Interface mutations in an antibody Fv modelled against citrate lyase subunit gamma

The target is citrate lyase subunit gamma from an unclassified Oceanispirochaeta, possibly one domain of that protein. The site is largely helical, bordered by loops and a short stretch of strand. All structures and binding outcomes here are computed predictions, and none comes from an assay.

Target sequence: MQRSSDLETSAGSTGKSDVLVTVQRIKGDLKIELKSTLKNLYSESQKLIIKDTVNKLKEDHLLISVEDNQALDFVLKARLKAAVSALQRTEESS

Starting design: VH: QVQLQQPGTDLVKPGASVKLSCKASGYNILEHFTHWVKQRPGQGLEWIGNIFPGDDDTNQNEKFKNKATLTVDKSSSTAYMHLSSLTSEDSAVYYCAILGNFLDYWGQGTTLTVSS VL: DIVMTQSQKFMSTSVGDRVSVTCKASQNVGISVAWYQQKPGQSPKALIYSASYRYSGVPDRFTGSGSGTDFTLTISDVQSEDLTEYFCEQAFLSSMTFGGGTKLEIK

Co-folded model of the target and the binder:
């Protein structure tokens, strides 16, 4: 995996009904890494949410790491938006 | 502590508009979807929509597309729902809520009465 | 849009019984289902998330099960405080829909 910078940001937690989302820039296409503390048979729906959210944010070239503890889809979306927003702010400051 | 403060009641006339408020405290409103839910007397819960104030992303039940408009005042951490062209069908309790992050918080609800 | 159907609006039961409240989704929602309890005059209280996991402080007599389109909230050893209303809810992708509710009553 090829990274564009050392910066990474995260939002959320691995607590019950939550999800920890970590994002960082990479040189290649969008990459999604899903981890779950419990088995999740619907990882394809989580990927769909992530791809749609990233597209609407007009972002690309991200590594998105997701550690899920059975969060609702709106929680996943909120954490991803927060992590991406924090990354953008950090990049603007440096 | 997470709190969502809503006024207890509001009385309005048919055909008017109203702006219902939901003041958030104890968390960063910019990091969560705020949801609105309608409940008519003796009836079930009906999702109206939500808003993510960081980028003004909104999702809304099609039934309420022309009835409700959702906004957030970030400086006061207050979510608003504007209801237009009120009829007796709009008489209900309206809840604001955040869902997820281990916490499932609901406001106490505002009872809206539309009466001629 | 995804419709959540609770086919029984009222169910009669007795203290100490085992009762199951059902909910059917109009399409596959995976495990993106929650269950709420609502007592008269109060805001809803979350019981179950992701079909089968209890929120903190929820008694273990409440169990959730199901995936896809068919979901069940089971209450074992029903207590008098459990005789109230229950709603299922889906939060799949970018929408949210509640079931119509099921009120548990004294037999």
């Amino acid at each position: 995996m090829q990274r564009s910078s050392d910066l990474e940001t995260s939002a959320g937690s691995t607590g019950k009904s939550d999800v920890l989302v970590t994002v960082q820039r990479i040189k290649g296409d969008l990459k999604i890494e899903l981890k779950s503390t419990l088995k999740n048979l619907y990882s394809e729906s989580q990927k769909l949410i992530i791809k749609d959210t990233v597209n609407k944010l007009k972002e690309d070239h991200l590594l998105i790491s997701v550690e899920d503890n059975q969060a609702l889809d709106f929680v996943l979306k909120a954490r991803l938006k927060a992590a991406v927003s924090a990354l953008q702010r950090t990049e603007e400051s440096s | 502590q997470v709190q969502l403060q809503q006024p207890g009641t509001d009385l309005v006339k048919p055909g008017a508009s109203v702006k219902l408020s939901c003041k958030a405290s104890g968390y960063n409103i910019l990091e969560h979807f705020t949801h609105w839910v309608k409940q008519r007397p003796g009836q079930g819960l009906e999702w109206i929509g939500n808003i993510f104030p960081g980028d003004d992303d909104t999702n809304q039940n099609e039934k309420f597309k022309n009835k409700a408009t959702l906004t957030v005042d970030k400086s006061s951490s207050t979510a608003y729902m504007h209801l237009s062209s009120l009829t007796s069908e709009d008489s209900a309790v309206y809840y604001c809520a955040i869902l997820g992050n281990f916490l499932d918080y609901w406001g106490q609800g505002t009872t809206l009465t539309v009466s001629s | 849009d995804i419709v959540m159907t609770q086919s029984q609006k009222f169910m009669s039961t007795s203290v100490g019984d085992r009762v199951s409240v059902t909910c059917k989704a109009s399409q596959n929602v995976g495990i993106s289902v929650a269950w709420y309890q609502q007592k008269p005059g109060q805001s809803p209280k979350a019981l179950i998330y992701s079909a089968s996991y209890r929120y903190s402080g929820v008694p273990d007599r409440f169990t959730g099960s199901g995936s896809g389109t068919d979901f069940t909230l089971t209450i074992s050893d029903v207590q008098s405080e459990d005789l109230t209303e229950y709603f299922c809810e889906q939060a799949f992708l970018s929408s949210m829909t509640f079931g119509g509710g099921t009120k548990l009553e004294i037999k």

Numbering is sequential along each chain. Binder residues are marked VH or VL, and unmarked residues belong to the target. Initially, VH faces Phe74, Lys77, Ala78 and Lys81, with CDR-H3 beside Lys16 to Asp18, while VL covers Tyr42, Gln70 and their neighbours. Each variant is compared with the working design, the best so far.

Variant 1. Glutamine is tried in place of VH Phe102, which packs on Lys16 and hydrogen-bonds through its backbone to Ser17, and tyrosine in place of VL Gly30, which grazes Tyr42. With these mutations, the binder is predicted to hold the target more firmly. VH Gln102 packs on Lys16 and hydrogen-bonds to its backbone, while VL Tyr30 reaches Glu44, Ser45 and Leu48. Either the polar fit or the added surface may help. Both are carried forward.

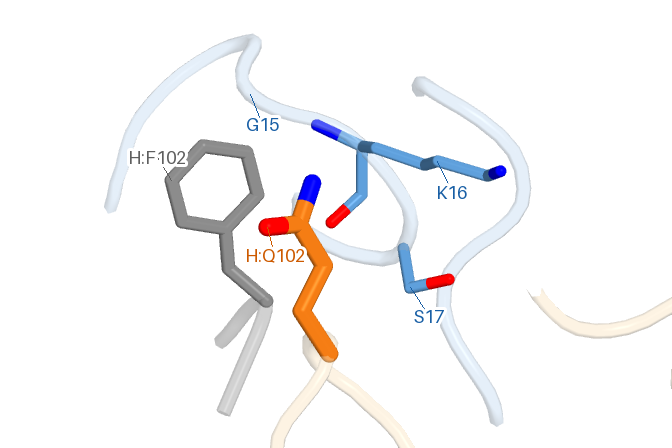
Glutamine in place of VH Phe102 near Lys16 and Ser17, with the old side chain gray, the new one orange and target residues blue. Dashes in these pictures mark polar contacts in a single prediction; only those that persist from model to model count as bonds in the text.

Variant 2. CDR-H2 receives lysine in place of VH Asn50, which lies against Phe74, and serine in place of VH Asp57, which forms salt bridges with Lys77 and Lys81. Incorporating them is expected to reduce affinity sharply. No reliable binding geometry emerges. Adding a positive charge and removing a negative one probably suits this lysine-rich face poorly.

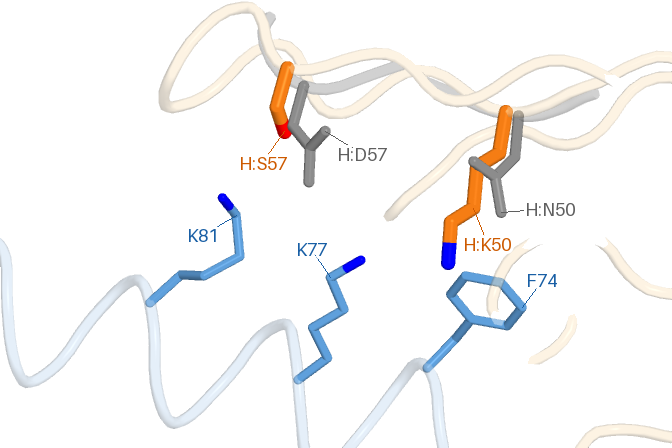
Lysine in place of VH Asn50 and serine in place of VH Asp57, overlaid on the earlier pose with Phe74, Lys77 and Lys81.

Variant 3. Proline goes in place of VH Asn101, which touches Asp18 and shares a backbone hydrogen bond with Ser17, and tryptophan in place of VL Ile31, which contacts Tyr42. The pair strengthens predicted binding. The binder shifts, setting VH Pro101 against Ser17 and Leu72, and VL Trp31 against Leu38 and Gln70. VL Ser50 gains a hydrogen bond to Ser17, though VL Tyr30 leaves Glu44 and Ser45. A stiffer loop and a broader ring could each contribute. Both are retained.

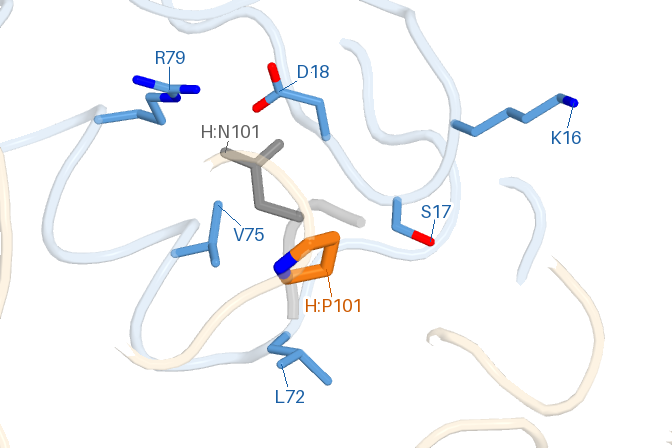
Proline in place of VH Asn101, with Ser17, Asp18 and Leu72.

Variant 4. This variant has threonine in place of VH Asn59, valine in place of VH Pro101 and phenylalanine in place of VL Leu93. The outgoing residues, respectively, brush Lys77, pack on Ser17 and Leu72, and skim Ser45 and Asp73. Predicted affinity stays about the same. VL Phe93 gains Leu48, Ile49, Asp52 and a backbone hydrogen bond to Asp73, but VH Val101 sits loosely and VH Thr59 makes no lasting contact. Gains and losses may cancel, and none of the mutations is kept.

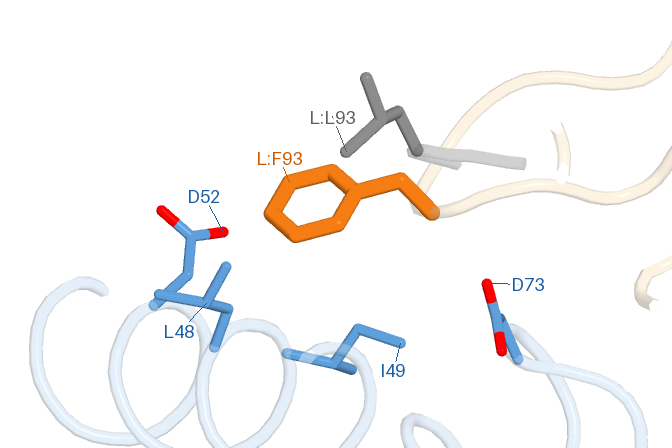
Phenylalanine in place of VL Leu93 near Leu48, Ile49 and Asp52, with the old binder overlaid on the new pose.

Variant 5. Phenylalanine returns in place of VH Gln102, now touching Asp18 and hydrogen-bonded to the Ser17 backbone, with isoleucine in place of VL Leu93, lightly touching Ser45 and Asp73. The computed outcome is a steep decline, with no dependable placement on the target. Losing the amide's hydrogen bond may matter, but the starting design accommodates phenylalanine here, so the shifted pose or the isoleucine may share responsibility.

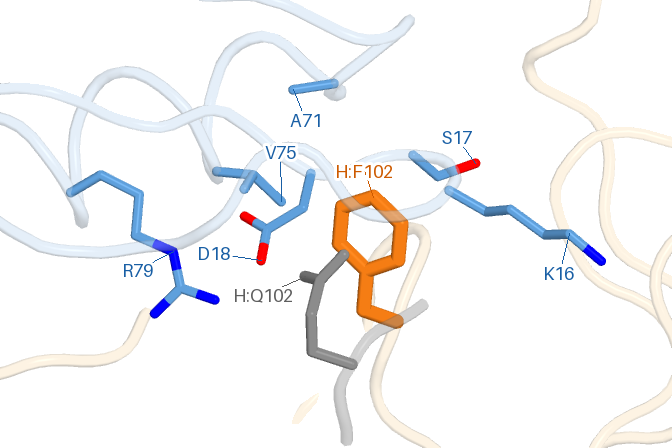
Phenylalanine in place of VH Gln102, overlaid on the earlier pose with Lys16, Ser17 and Asp18.

Variant 6. Serine is tried in place of VH Pro101, which rests on Ser17 and Leu72, and lysine in place of VL Ser94, at the fringe of Asp73, Phe74 and Lys77. The modelled binder holds the target much less firmly. VH Ser101 makes a backbone hydrogen bond to Ser17, but VL Lys94 lies near Lys56, and VL Trp31 loses Leu38 and Gln70. Charge repulsion and lost packing are plausible causes.

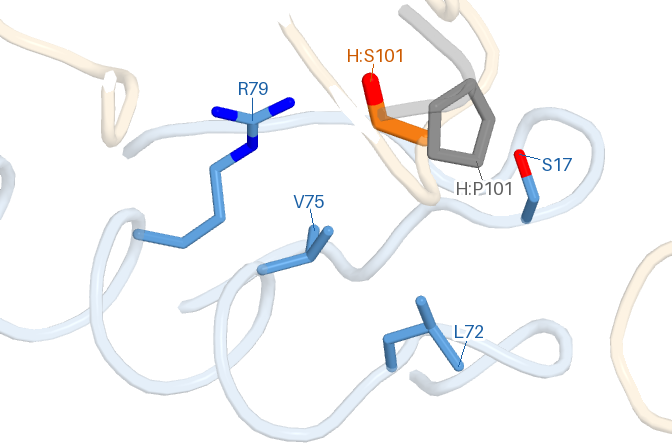
Serine in place of VH Pro101, with Ser17 and Leu72.

Variant 7. Lysine goes in place of VH Gln102, the partner of Ser17 and Asp18, and aspartate in place of VL Ser94, which skirts Asp73, Phe74 and Lys77. Incorporating both is predicted to reduce affinity. VL Asp94 forms a salt bridge with Lys56, yet VH Lys102 only brushes Lys16 and Ser17, and VH Pro101 leaves Ser17 and Leu72. Disturbing CDR-H3 appears to cost more than the bridge returns.

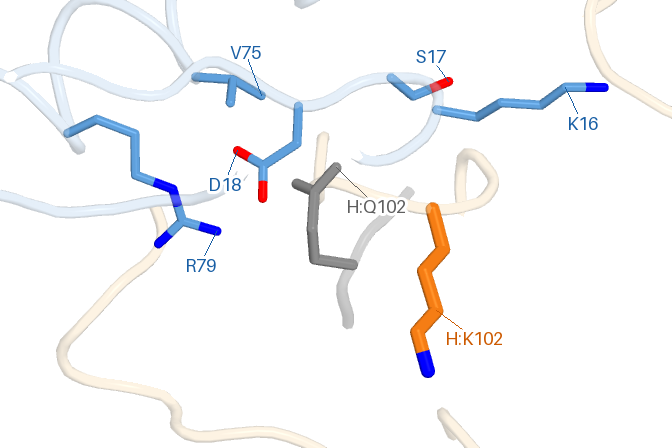
Lysine in place of VH Gln102, with Lys16, Ser17 and Asp18.

Variant 8. The mutations are valine in place of VH Glu31, which grazes Ala78, and leucine in place of VL Ser32, which grazes Leu72. They weaken computed binding. VH Val31 packs on Ala82 and VL Leu32 on Tyr42 and Leu72, while VH Asp57 loses its bridge to Lys77. The added nonpolar contact may not repay the loss of an acid near this basic helix.

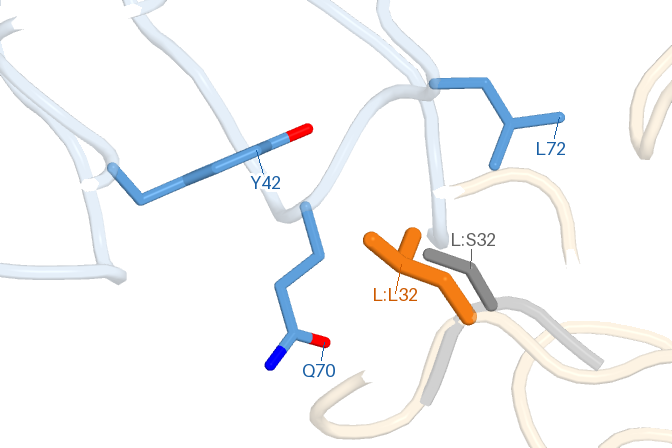
Leucine in place of VL Ser32, with Tyr42, Gln70 and Leu72.

Variant 9. Glutamine goes in place of VH Asn59, in slight contact with Lys77, and aspartate in place of VH Gly100, in slight contact with Phe74. With this change, predicted affinity increases greatly. VH Asp100 packs on Val75 and forms a salt bridge with Arg79, although VH Gln102 loses its bond to Ser17. VH Gln59 remains peripheral, so the new charge pair is the likelier cause, though it is not tested alone. Both join the working design.

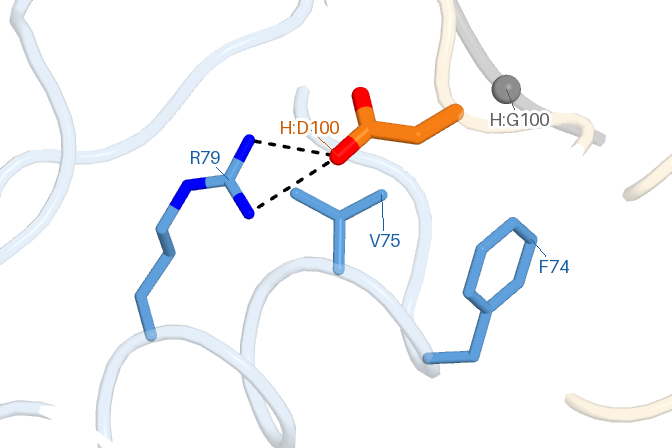
Aspartate in place of VH Gly100, with Phe74, Val75 and Arg79.

Variant 10. Tyrosine is introduced in place of VH Phe52, which lies on Ala78 and Lys81, and isoleucine in place of VL Trp31, which lies on Gln70. The predicted outcome is a large decline. VH Tyr52 keeps its packing and adds a hydrogen bond to the Ala78 backbone. VL Ile31 contacts Tyr42 instead of Gln70, and CDR-L2 loses contacts with Lys16 and Ser17. Removing the large ring may unsettle VL, though a cost from the hydroxyl cannot be excluded.

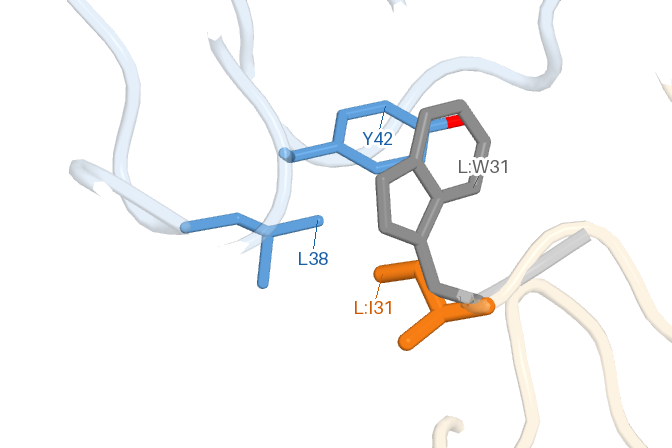
Isoleucine in place of VL Trp31 near Leu38 and Tyr42, with the old binder overlaid on the new pose.

Variant 11. Arginine goes in place of VH Asn50, now only skimming Phe74, and lysine in place of VH Asp100, which engages Val75 and Arg79. The binder is predicted to hold the target far less firmly, and its position becomes uncertain. Both mutations bring positive charge toward a basic surface, and the lysine probably turns attraction to Arg79 into repulsion.

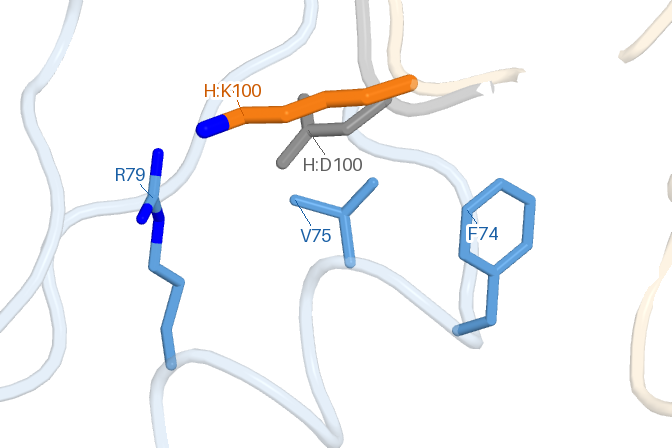
Lysine in place of VH Asp100, with Phe74, Val75 and Arg79.

Variant 12. Serine is tried in place of VH Asp57, bridged to Lys77 and Lys81, with valine in place of VH Leu99, lightly touching Leu72 and Phe74. Incorporating them is expected to reduce affinity severely. The binder adopts a different pose, in which VH Ser57 has no persistent contact and VH Val99 still grazes the same residues. Together with variant 2, this suggests that the aspartate helps anchor CDR-H2.

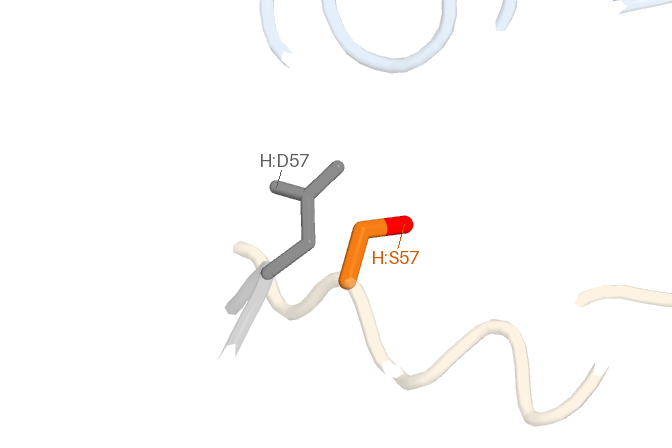
Serine in place of VH Asp57, with the old binder overlaid on the new pose and no target residue near enough to draw.

Variant 13. This variant has methionine in place of VH Thr34, histidine in place of VH Asp104 and asparagine in place of VL Phe92. None of the outgoing residues contacts the target consistently. The combination strengthens predicted binding. VL Asn92 packs on Leu72 and hydrogen-bonds to the Asp73 backbone, while VH Asp57 loses its Lys77 bridge. The small amide offers the most direct explanation, but the two VH residues, still off the interface, could act indirectly. All three are carried forward.

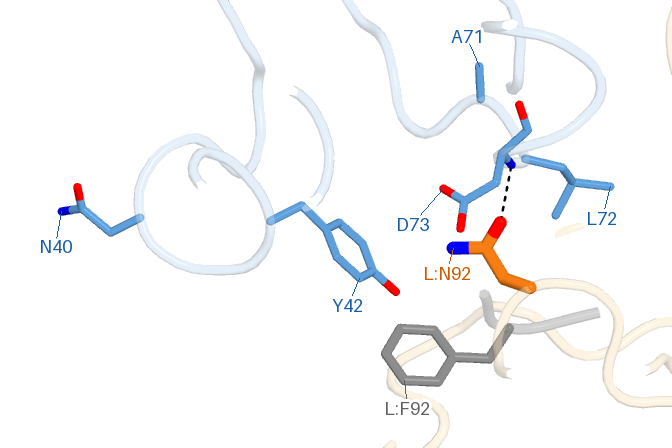
Asparagine in place of VL Phe92, with Leu72 and Asp73.

Variant 14. Leucine goes in place of VH Phe33, which spans Phe74, Lys77 and Ala78. It comes with aspartate in place of VL Tyr53, which packs on Lys16, and leucine in place of VL Ala91, which packs on Leu72. Computed affinity decreases sharply, and no convincing complex is modelled. Removing two aromatic faces and possibly crowding Leu72 are candidate causes that cannot be separated.

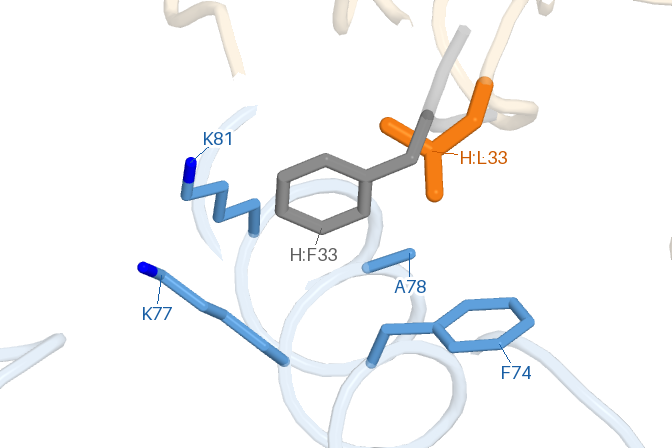
Leucine in place of VH Phe33, with Phe74, Lys77 and Ala78.

Variant 15. Tyrosine is tried in place of VL Trp31, now covering Leu38, Tyr42 and Gln70, and aspartate in place of VL Asn92, which engages Leu72 and Asp73. The predicted outcome is essentially no change. VL Tyr31 keeps only Leu38, and VL Asp92 merely brushes Asp73. VH Asp57 regains its Lys77 bridge, which may offset these losses. The working design stands.

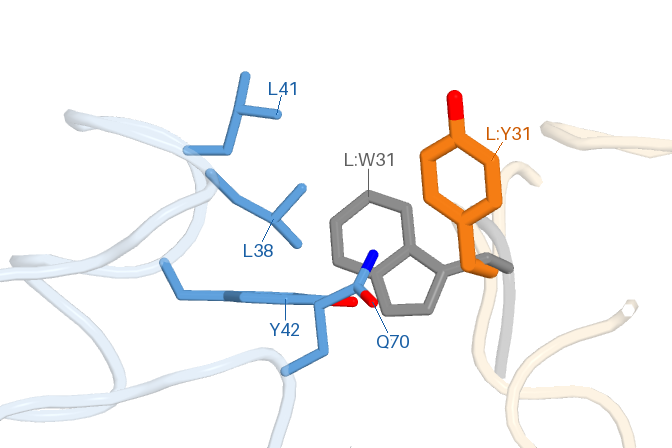
Tyrosine in place of VL Trp31, with Leu38, Tyr42 and Gln70.

Variant 16. Aspartate goes in place of VH Phe33, which contacts Phe74, Lys77 and Ala78, and glutamate in place of VH Asp57, now bridged to Lys56 and Lys81. With these mutations, the modelled binder holds the target less firmly. VH Glu57 reaches all three lysines, but VH Asp33 retains only Phe74. The extra salt bridge apparently cannot make up for the missing ring.

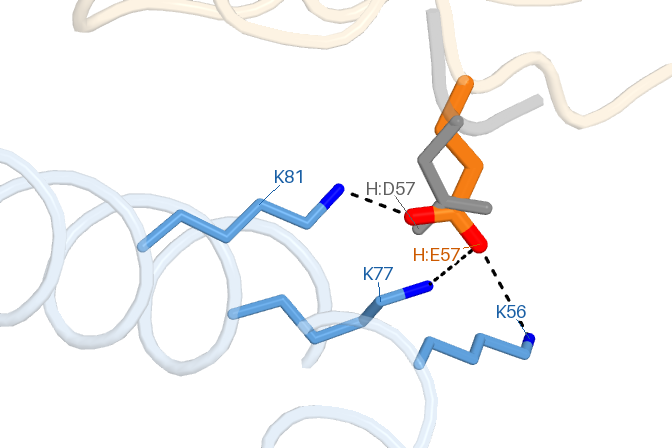
Glutamate in place of VH Asp57, with Lys56, Lys77 and Lys81.

Variant 17. Glutamine goes in place of VH Asp57, paired with Lys56 and Lys81, and tyrosine in place of VL Asn92, which touches Leu72 and bonds to the Asp73 backbone. Incorporating both is predicted to reduce affinity. VH Gln57 scarcely meets the lysines, and VL Tyr92 packs on Tyr42 instead of its predecessor's partners. The lost salt bridges and hydrogen bond probably outweigh that packing.

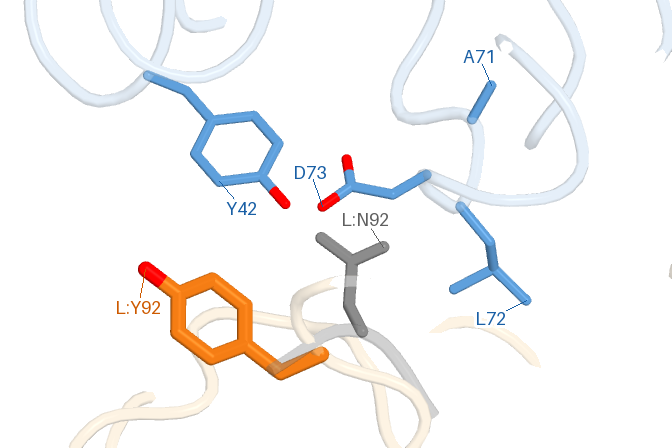
Tyrosine in place of VL Asn92, with Tyr42, Leu72 and Asp73.

The best design is variant 13, which also carries the mutations of variants 1, 3 and 9. Its interface is modelled with confidence, and its predicted binding is far better than that of the starting design.

Final design: VH: QVQLQQPGTDLVKPGASVKLSCKASGYNILEHFMHWVKQRPGQGLEWIGNIFPGDDDTQQNEKFKNKATLTVDKSSSTAYMHLSSLTSEDSAVYYCAILDPQLHYWGQGTTLTVSS VL: DIVMTQSQKFMSTSVGDRVSVTCKASQNVYWSVAWYQQKPGQSPKALIYSASYRYSGVPDRFTGSGSGTDFTLTISDVQSEDLTEYFCEQANLSSMTFGGGTKLEIK

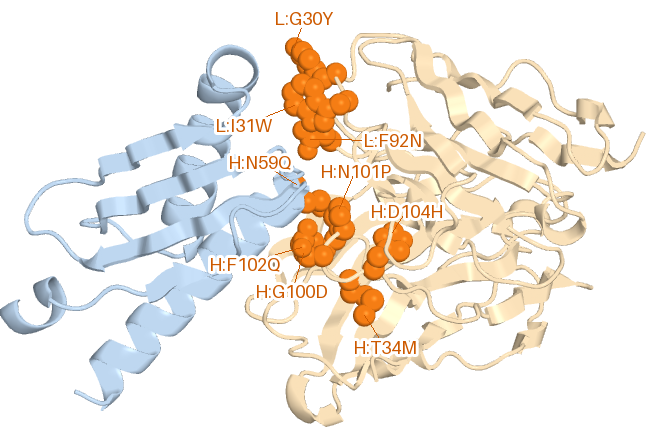
The final complex, with the target pale blue, the binder pale orange and side chains that differ from the start as orange spheres.

Because every variant combines mutations, preferences at single positions remain inferences. The predictions favor acids facing the target's basic residues, with VH Asp100 at Arg79, VH Asp55 at Lys81, and VH Asp57 at Lys56 and Lys81. They also favor aromatic packing, with VH Phe33 over Phe74, Lys77 and Ala78, and VH Phe52 against Ala78 and Lys81. VH His35 and VL Met96 complete the cover of Phe74.

At the strand edge, the preferred arrangement has VH Pro101 against Ser17 and Leu72, and polar VH Gln102 bonding to the Lys16 backbone, supported by VL Tyr49, Ser50 and Tyr53. VL position 31 appears to suit a large ring toward Leu38, Tyr42 and Gln70, and VL position 92 a small polar residue beside Leu72 and Asp73.

The predictions argue against positive charge at VH positions 50, 100 and 102 or VL position 94, a neutral residue at VH position 57, and removal of the ring at VH position 33 or VL position 31. Added contacts often bring no predicted gain when established ones are lost in exchange.